# Shaping a minibinder for a Pseudovibrio DUF2293 protein

A lone tyrosine supplies the only aromatic ring at this site on the DUF2293 domain-containing protein from Pseudovibrio. Around it lies a mostly helical surface of nonpolar and acidic side chains.

Target sequence: MATKRQRDMATALATLLPHVPYADAQDIKEMANAHHLRHLPPAISLKLCALTHVRHNYTDYDTLMDEGMDRDAARYCVLPEMLDVLDQWGMLITEDELMTDKGQEPLAPNKSC

Starting minibinder, 74 residues: MSSRAEKEEMIERLARRLRRLRKSMAKIAELMEIAEAEGESRESLEKLRRIFESRIERYYELLEELMEVIEELQ

The predicted pose of the binder on its target:
């Protein structure tokens, strides 16, 4: 029943985020299956979507942007929040890597909640 | 019993949120130091200060909530 892409997604998710809560895992997978991301390998799309998901749902990022902070400044200021959550979920990533990896944020409107 | 377990989980969640907020506030303070050192405009510095103060207010809101839950356990 599962396609190769679905199996690769499940394997990649378990490797990347071994301790992610179920509800968050489902949201991240759904985002990674978006049309504009289907050209990417599952592991890459899941990483980008995980970073985007955490930034918008587990940090003050959207609040800082609403208060007028520059996007790059807001991304910098929430790095500790992101690292804390991603570490709890088991992702091996450093602050420097997170600073250079912008996640999945196209020119489309900012995603909230 | 489940009420106690729910409150203990809420305490842990609030404590994690407070820790994360403190870390992000430290980054904002760092940006304020850089902006001042680089001679950024008064308007830019005041914007950062307002954002920092907003985060301080949020911090105390969460702390008050945490203390209320702790008091309910005792």
């Amino acid at each position: 029943m599962a396609t190769k892409r679905q199996r690769d997604m499940a394997t990649a998710l378990a490797t990347l985020l071994p301790h992610v809560p179920y509800a968050d895992a489902q949201d991240i997978k759904e985002m990674a299956n978006a049309h504009h991301l289907r050209h990417l390998p599952p592991a890459i799309s899941l990483k980008l979507c995980a970073l985007t998901h955490v930034r918008h749902n587990y940090t003050d990022y959207d609040t800082l942007m609403d208060e007028g902070m520059d996007r790059d400044a807001a991304r910098y200021c929430v790095l500790p929040e992101m690292l804390d959550v991603l570490d709890q979920w088991g992702m091996l990533i450093t602050e420097d890597e997170l600073m250079t990896d912008k996640g999945q944020e196209p020119l489309a409107p900012n995603k909230s909640c | 019993m489940s009420s106690r377990a729910e409150k203990e989980e809420m305490i842990e969640r609030l404590a994690r949120r407070l820790r994360r907020l403190r870390k992000s506030m430290a980054k904002i303070a760092e940006l304020m130091e850089i902006a001042e050192a680089e001679g950024e405009s008064r308007e830019s510095l005041e914007k950062l200060r307002r954002i920092f103060e907003s985060r301080i207010e949020r911090y105390y809101e969460l702390l008050e909530e945490l203390m209320e839950v702790i008091e309910e356990l005792q």

All structures and binding effects here are computed rather than measured, and they may be mistaken.

At the start, the binder's first helix lies across the target's Tyr76, Cys77 and Pro80, while its second helix meets the target's Asp60, Glu67 and Met69. Each trial makes mutations in the template, meaning the best binder design so far, and is judged against it.

## 1. S24M and E71R

In which direction do S24M and E71R push predicted binding? Sharply upward. On the binder's first helix, Ser24 touches target Glu81, whereas the longer Met24 reaches target Asp60 and Cys77. Position 71, on the second helix, has no lasting contact before or after. Added packing by methionine is a plausible cause, but neither mutation is tested alone, and salt bridges elsewhere also rearrange. Both mutations enter the template.

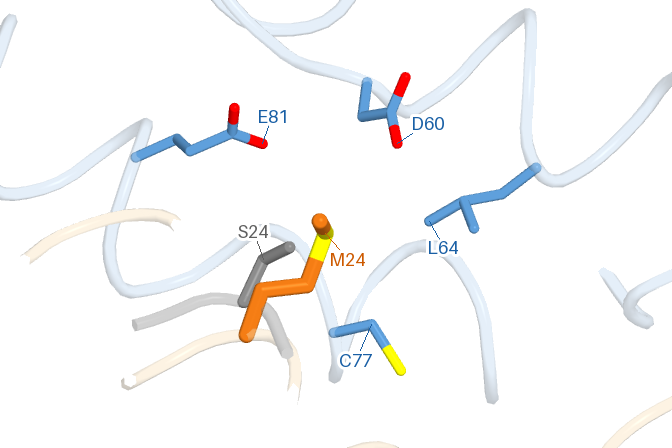
S24M beside target Asp60, Leu64, Cys77 and Glu81, with the old side chain gray, the new one orange and target residues blue. Throughout, dashed lines are the polar contacts of just the one model drawn; the text goes by what most predictions agree on, which may be fewer bonds.

## 2. L21K

Does L21K make this design a weaker binder? No, it is predicted to be a stronger one. Leu21, on the binder's first helix, has no stable partner on the target, while Lys21 forms salt bridges with target Asp60 and Glu81. Its flexible, positively charged side chain probably suits the space between these acids. L21K is carried forward.

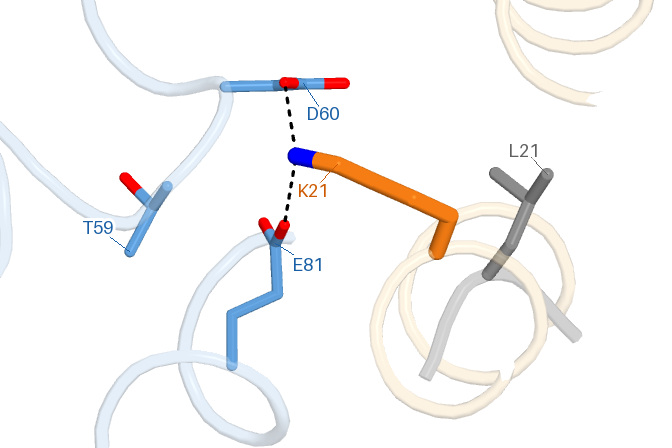
L21K near target Thr59, Asp60 and Glu81.

## 3. K23H and R55W

Will the target be bound less tightly after K23H and R55W? Yes, far less tightly, by prediction. Binder position 23 rests on target Pro80 either way. On the second helix, Arg55 pairs with target Asp60 and Glu67; tryptophan offers packing and a hydrogen bond to Glu67 in place of those salt bridges. Lost charge pairing seems the likelier cost, although the histidine may contribute. The template stands.

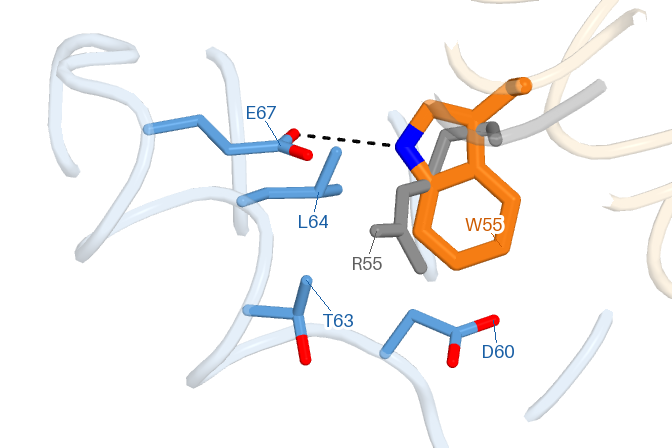
R55W among target Asp60, Thr63, Leu64 and Glu67.

## 4. E30M

Which way does E30M move computed binding? Downward. Glu30, on the binder's first helix, hydrogen-bonds to target Tyr76, which methionine merely grazes. Binder Lys27 also loses its hydrogen bond to that tyrosine, suggesting that a polar partner at position 30 helps organize this patch. Glu30 stays.

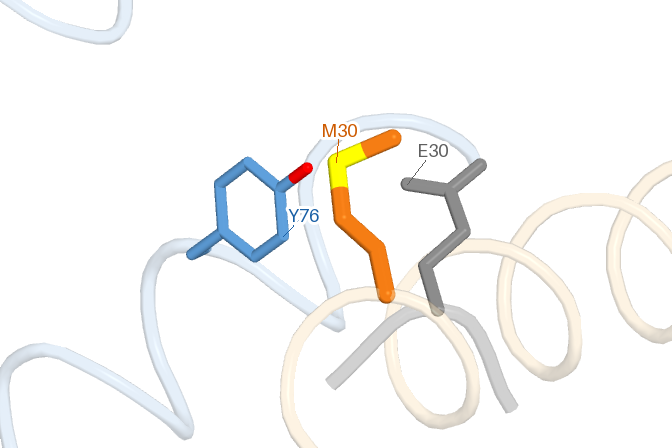
E30M next to target Tyr76.

## 5. R16K and K47Q

Do R16K and K47Q weaken the binder? Yes, greatly, in the prediction. On the first helix, Arg16 lies against target Gln88, which the shorter lysine hardly reaches. On the second, Lys47 touches target Gly68 in a loop, and glutamine lets that contact go. These small losses do not fully explain so large a drop, and the blame cannot be divided. Neither mutation is kept.

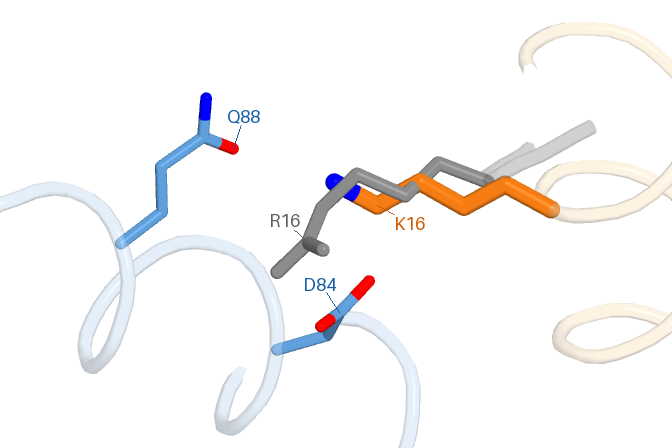
R16K near target Asp84 and Gln88.

## 6. K23Y

Will the target be held less tightly after K23Y? No, the modelled hold is about the same. Lysine and tyrosine at this first-helix position both lean on target Pro80, though binder Arg16 loses touch with target Gln88. The proline apparently accepts either a chain of carbons or a ring against it. The template keeps Lys23.

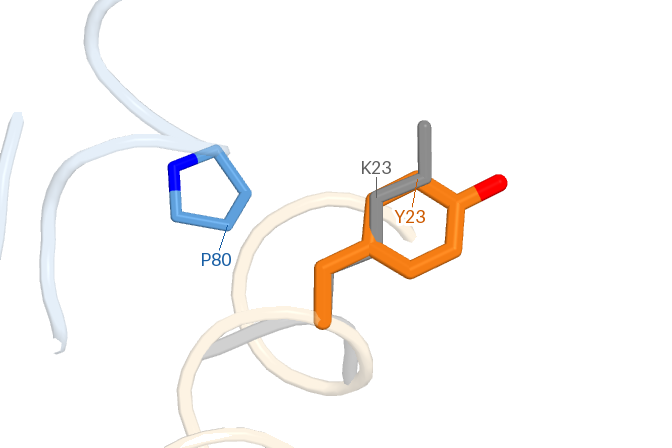
K23Y beside target Pro80.

## 7. I28D and E30L

In which direction do I28D and E30L push predicted affinity? Steeply downward. In the template, Ile28 nestles against target Met69 and Cys77, and binder Glu30 hydrogen-bonds to target Tyr76. The variant cannot be placed reliably, so its contacts are unknown. Putting a charge against a nonpolar patch and removing a hydrogen bond could each do harm. Both mutations are dropped.

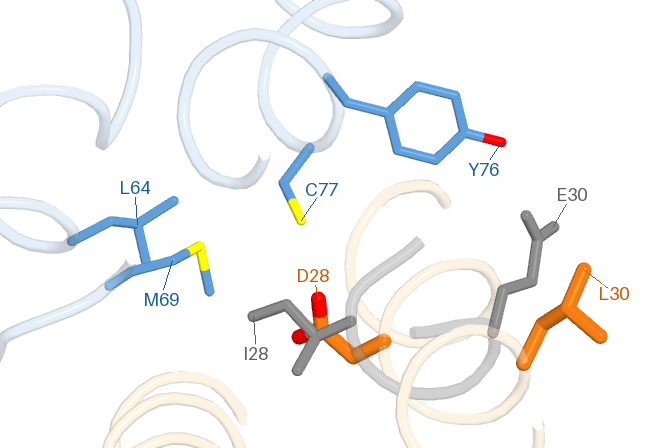
I28D and E30L laid onto the template's pose, with target Leu64, Met69, Tyr76 and Cys77.

## 8. R20Q and L31M

Do R20Q and L31M make a weaker binder? Yes, it is computed to be weaker. On the first helix, Arg20 forms a salt bridge with target Asp84; neutral glutamine stays in contact but cannot pair charges. Further along, methionine in place of Leu31 keeps target Ala73 and Cys77 but trades Tyr76 for Met69. Binder Lys21 also loses its bridge to target Asp60. Either mutation could be responsible, and neither is adopted.

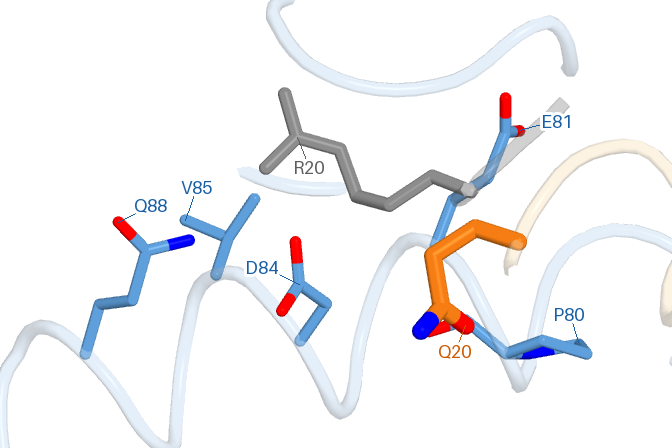
R20Q with target Pro80, Glu81, Asp84, Val85 and Gln88.

## 9. R16Q and R20Y

Will the target be bound less tightly after R16Q and R20Y? Yes, a much looser hold is predicted. The template's Arg16 touches target Gln88, and its Arg20 bridges to target Asp84. With both replaced, no trustworthy bound arrangement emerges. Removing positive charge opposite an acidic helix is a reasonable explanation, though the individual effects remain unknown. Both arginines stay.

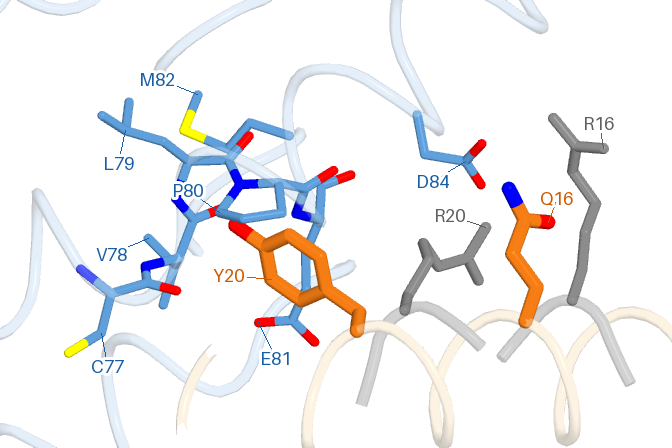
R16Q and R20Y overlaid on the template's pose, near target Pro80, Glu81 and Asp84.

## 10. R20G

Where does R20G send modelled binding? A long way down. Binder Arg20 stretches over target Glu81, Asp84 and Val85, while glycine has no side chain for packing or a salt bridge. Binder Ile28 also loses its nonpolar contacts, and new ones on the second helix do not compensate. This lone mutation shows that Arg20 matters, probably through charge and reach, although glycine may also loosen the helix. The template is unchanged.

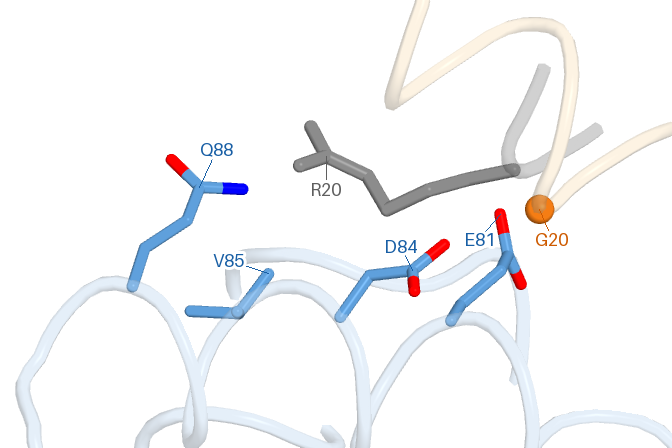
R20G opposite target Glu81, Asp84, Val85 and Gln88.

## 11. K27R

Does K27R weaken the binder? No, it strengthens predicted binding. At this first-helix position, both side chains lie across target Tyr76, Cys77 and Pro80 and form a salt bridge with Glu95. Lysine hydrogen-bonds to Tyr76, and arginine makes its bond to that residue's backbone. Binder Lys47 also gains a bond to the backbone of target Gly68. Arginine's longer reach and broad head may serve backbone and acid together more easily. K27R joins the template.

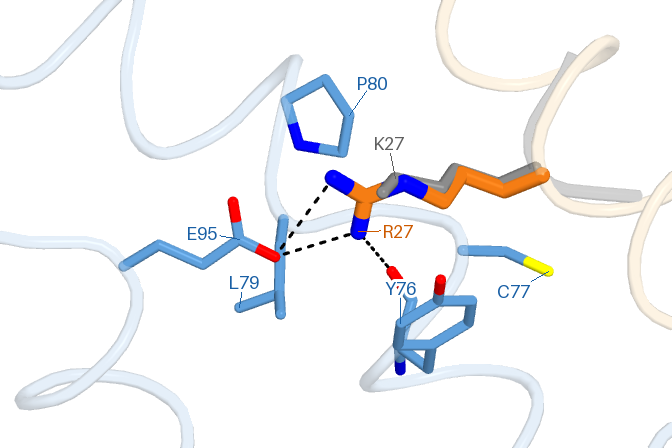
K27R among target Tyr76, Cys77, Leu79, Pro80 and Glu95.

## 12. R27W

Will the target be gripped less tightly after R27W? Yes, far less, as computed. Binder Arg27 combines packing, a backbone hydrogen bond and a bridge to target Glu95, whereas the tryptophan variant finds no dependable placement. A rigid, neutral ring system cannot supply that bridge and may crowd the surface. Arg27 remains.

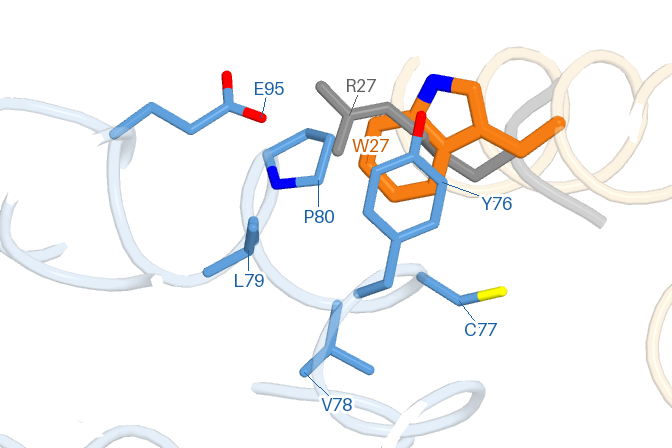
R27W laid onto the template's pose, near target Tyr76, Cys77, Pro80 and Glu95.

## 13. R20Y and K21G

In which direction do R20Y and K21G push expected binding? Strongly downward. The binder's Arg20 and Lys21 together pair with target Asp60, Glu81 and Asp84. Afterward, the tyrosine touches only Glu81, the glycine has no persistent contact, and the binder shifts on the target. The lost salt bridges probably help hold the first helix in position, though each mutation's share is unclear. Neither is retained.

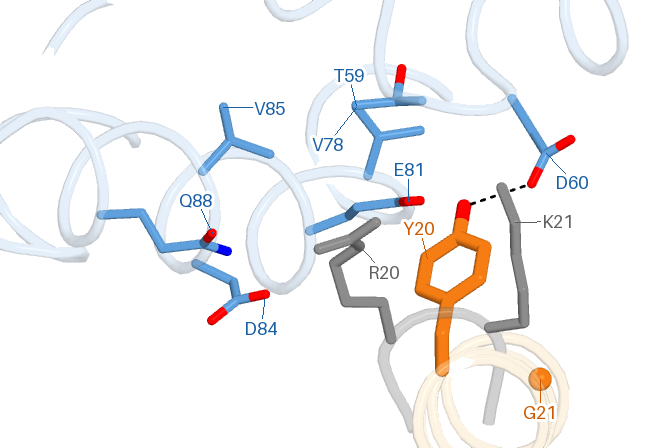
R20Y and K21G near target Asp60, Glu81, Asp84 and Gln88.

## 14. E64A

Does E64A make this a weaker binder? No, predicted binding is essentially unchanged. The binder's Glu64, on the second helix, makes no sustained contact with the target, and neither does alanine. That presumably explains why the lost charge matters so little. The template keeps Glu64.

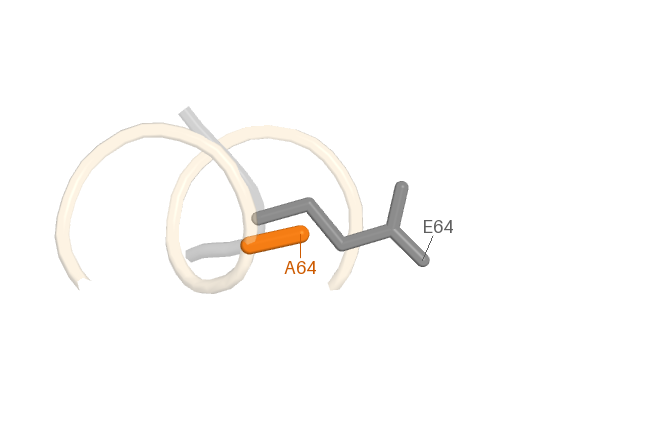
E64A, with no target residue close enough to be drawn.

## 15. K21Y

Will the target be bound less tightly after K21Y? Yes, much less tightly, according to the prediction. Binder Lys21 links target Asp60 and Glu81, while the variant's position is too uncertain for contacts to be read. A bulky, uncharged ring is likely a poor match for these carboxylates. The mutation is set aside.

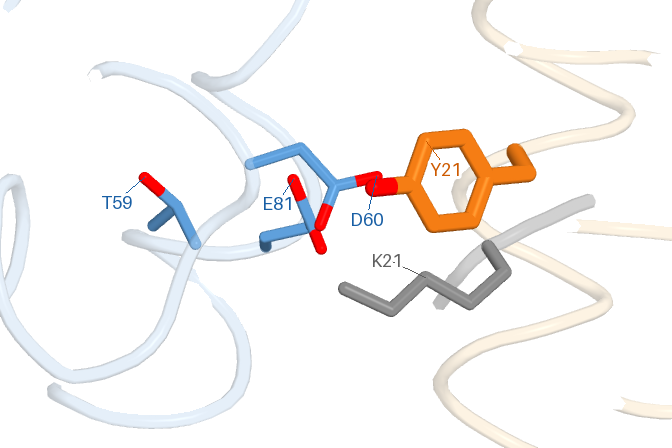
K21Y overlaid on the template's pose, beside target Thr59, Asp60 and Glu81.

## 16. K47E and I51L

Which way do K47E and I51L move computed affinity? Far downward. On the binder's second helix, Lys47 hydrogen-bonds to the backbone of target Gly68, but glutamate only brushes that region. Leucine at position 51 preserves isoleucine's contacts with target Glu67 and Met69, while binder Ser54 loses its bond to Glu67. Repulsion between the new acid and target Glu67 is plausible, though I51L may share the blame. The template stands.

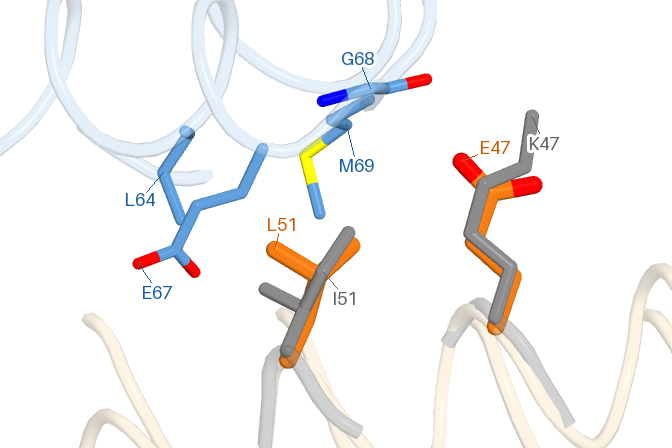
K47E and I51L facing target Leu64, Glu67, Gly68 and Met69.

## 17. K21R

Does K21R leave the binder weaker? Yes, it is predicted to be far weaker. Binder Lys21 pairs with target Asp60 and Glu81, but arginine retains only the Asp60 bridge. Binder Ile28 also parts from target Met69, and binder Ser54 loses its bond to target Glu67. Charge alone appears insufficient here; lysine's compact tip may fit where arginine's wider head does not. Lys21 stays.

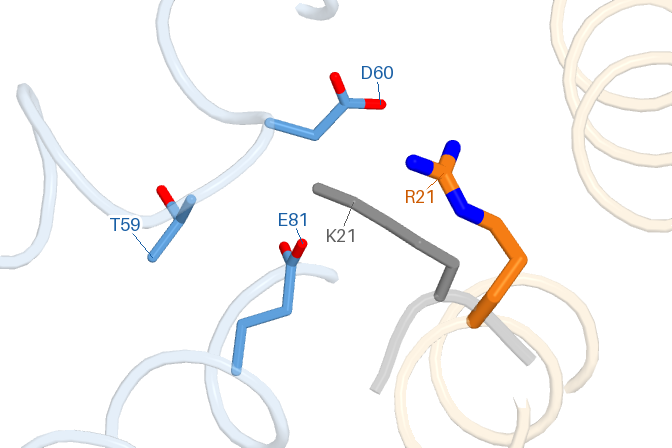
K21R near target Thr59, Asp60 and Glu81.

## 18. M24K

Will the target be held less tightly after M24K? Yes, modelled binding falls steeply. Binder Met24 fits against target Asp60, Cys77 and Glu81, and the lysine variant yields no convincing complex. Despite the nearby acids, this spot seems to call for uncharged packing, perhaps because a lysine would be partly buried close to binder Lys21. The template keeps Met24.

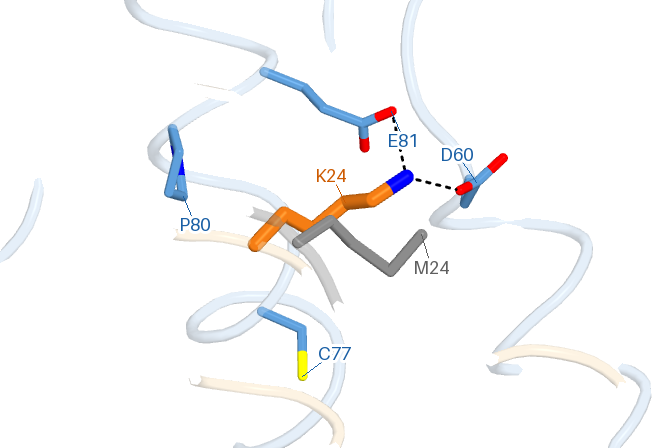
M24K with target Asp60, Cys77, Pro80 and Glu81.

## What this target wants from a binder

The best design is the template from trial 11, carrying L21K, S24M, K27R and E71R. It is predicted to bind far better than the start, and its interface is modelled with confidence.

Final sequence: MSSRAEKEEMIERLARRLRRKRKMMARIAELMEIAEAEGESRESLEKLRRIFESRIERYYELLEELMEVIRELQ

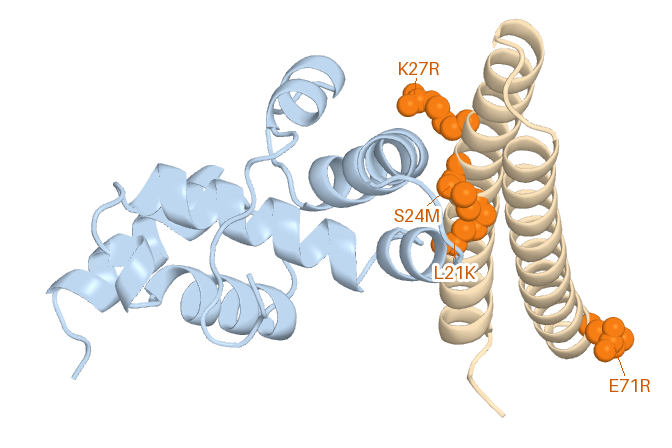
The whole final complex, with the target pale blue, the binder pale orange and side chains that differ from the start as orange spheres.

The predictions favor a first helix with carefully placed positive charges: Arg20 for target Asp84, Lys21 for target Asp60 and Glu81, and Arg27 for target Glu95 and the Tyr76 backbone. Shape counts too, since lysine is preferred at 21 and arginine at 27. Alongside these, the binder's nonpolar Met24, Ile28 and Leu31 gather around target Cys77, and its Glu30 gives target Tyr76 a polar partner.

On the second helix, the favored design keeps Lys47 for the target's Gly68 backbone, Ile51 for target Met69, Ser54 for target Glu67, and Arg55 for target Asp60 and Glu67, although none of these is tested alone. Binder position 23 tolerates tyrosine, and position 64 tolerates alanine.

The predictions argue against aromatic rings or glycine in place of the key basic residues, against charge at positions 24 and 28, against a nonpolar side chain at 30, and against an acid at 47. These cautions are firmest where a single mutation supports them, as with R20G, K21Y, M24K, R27W and E30M.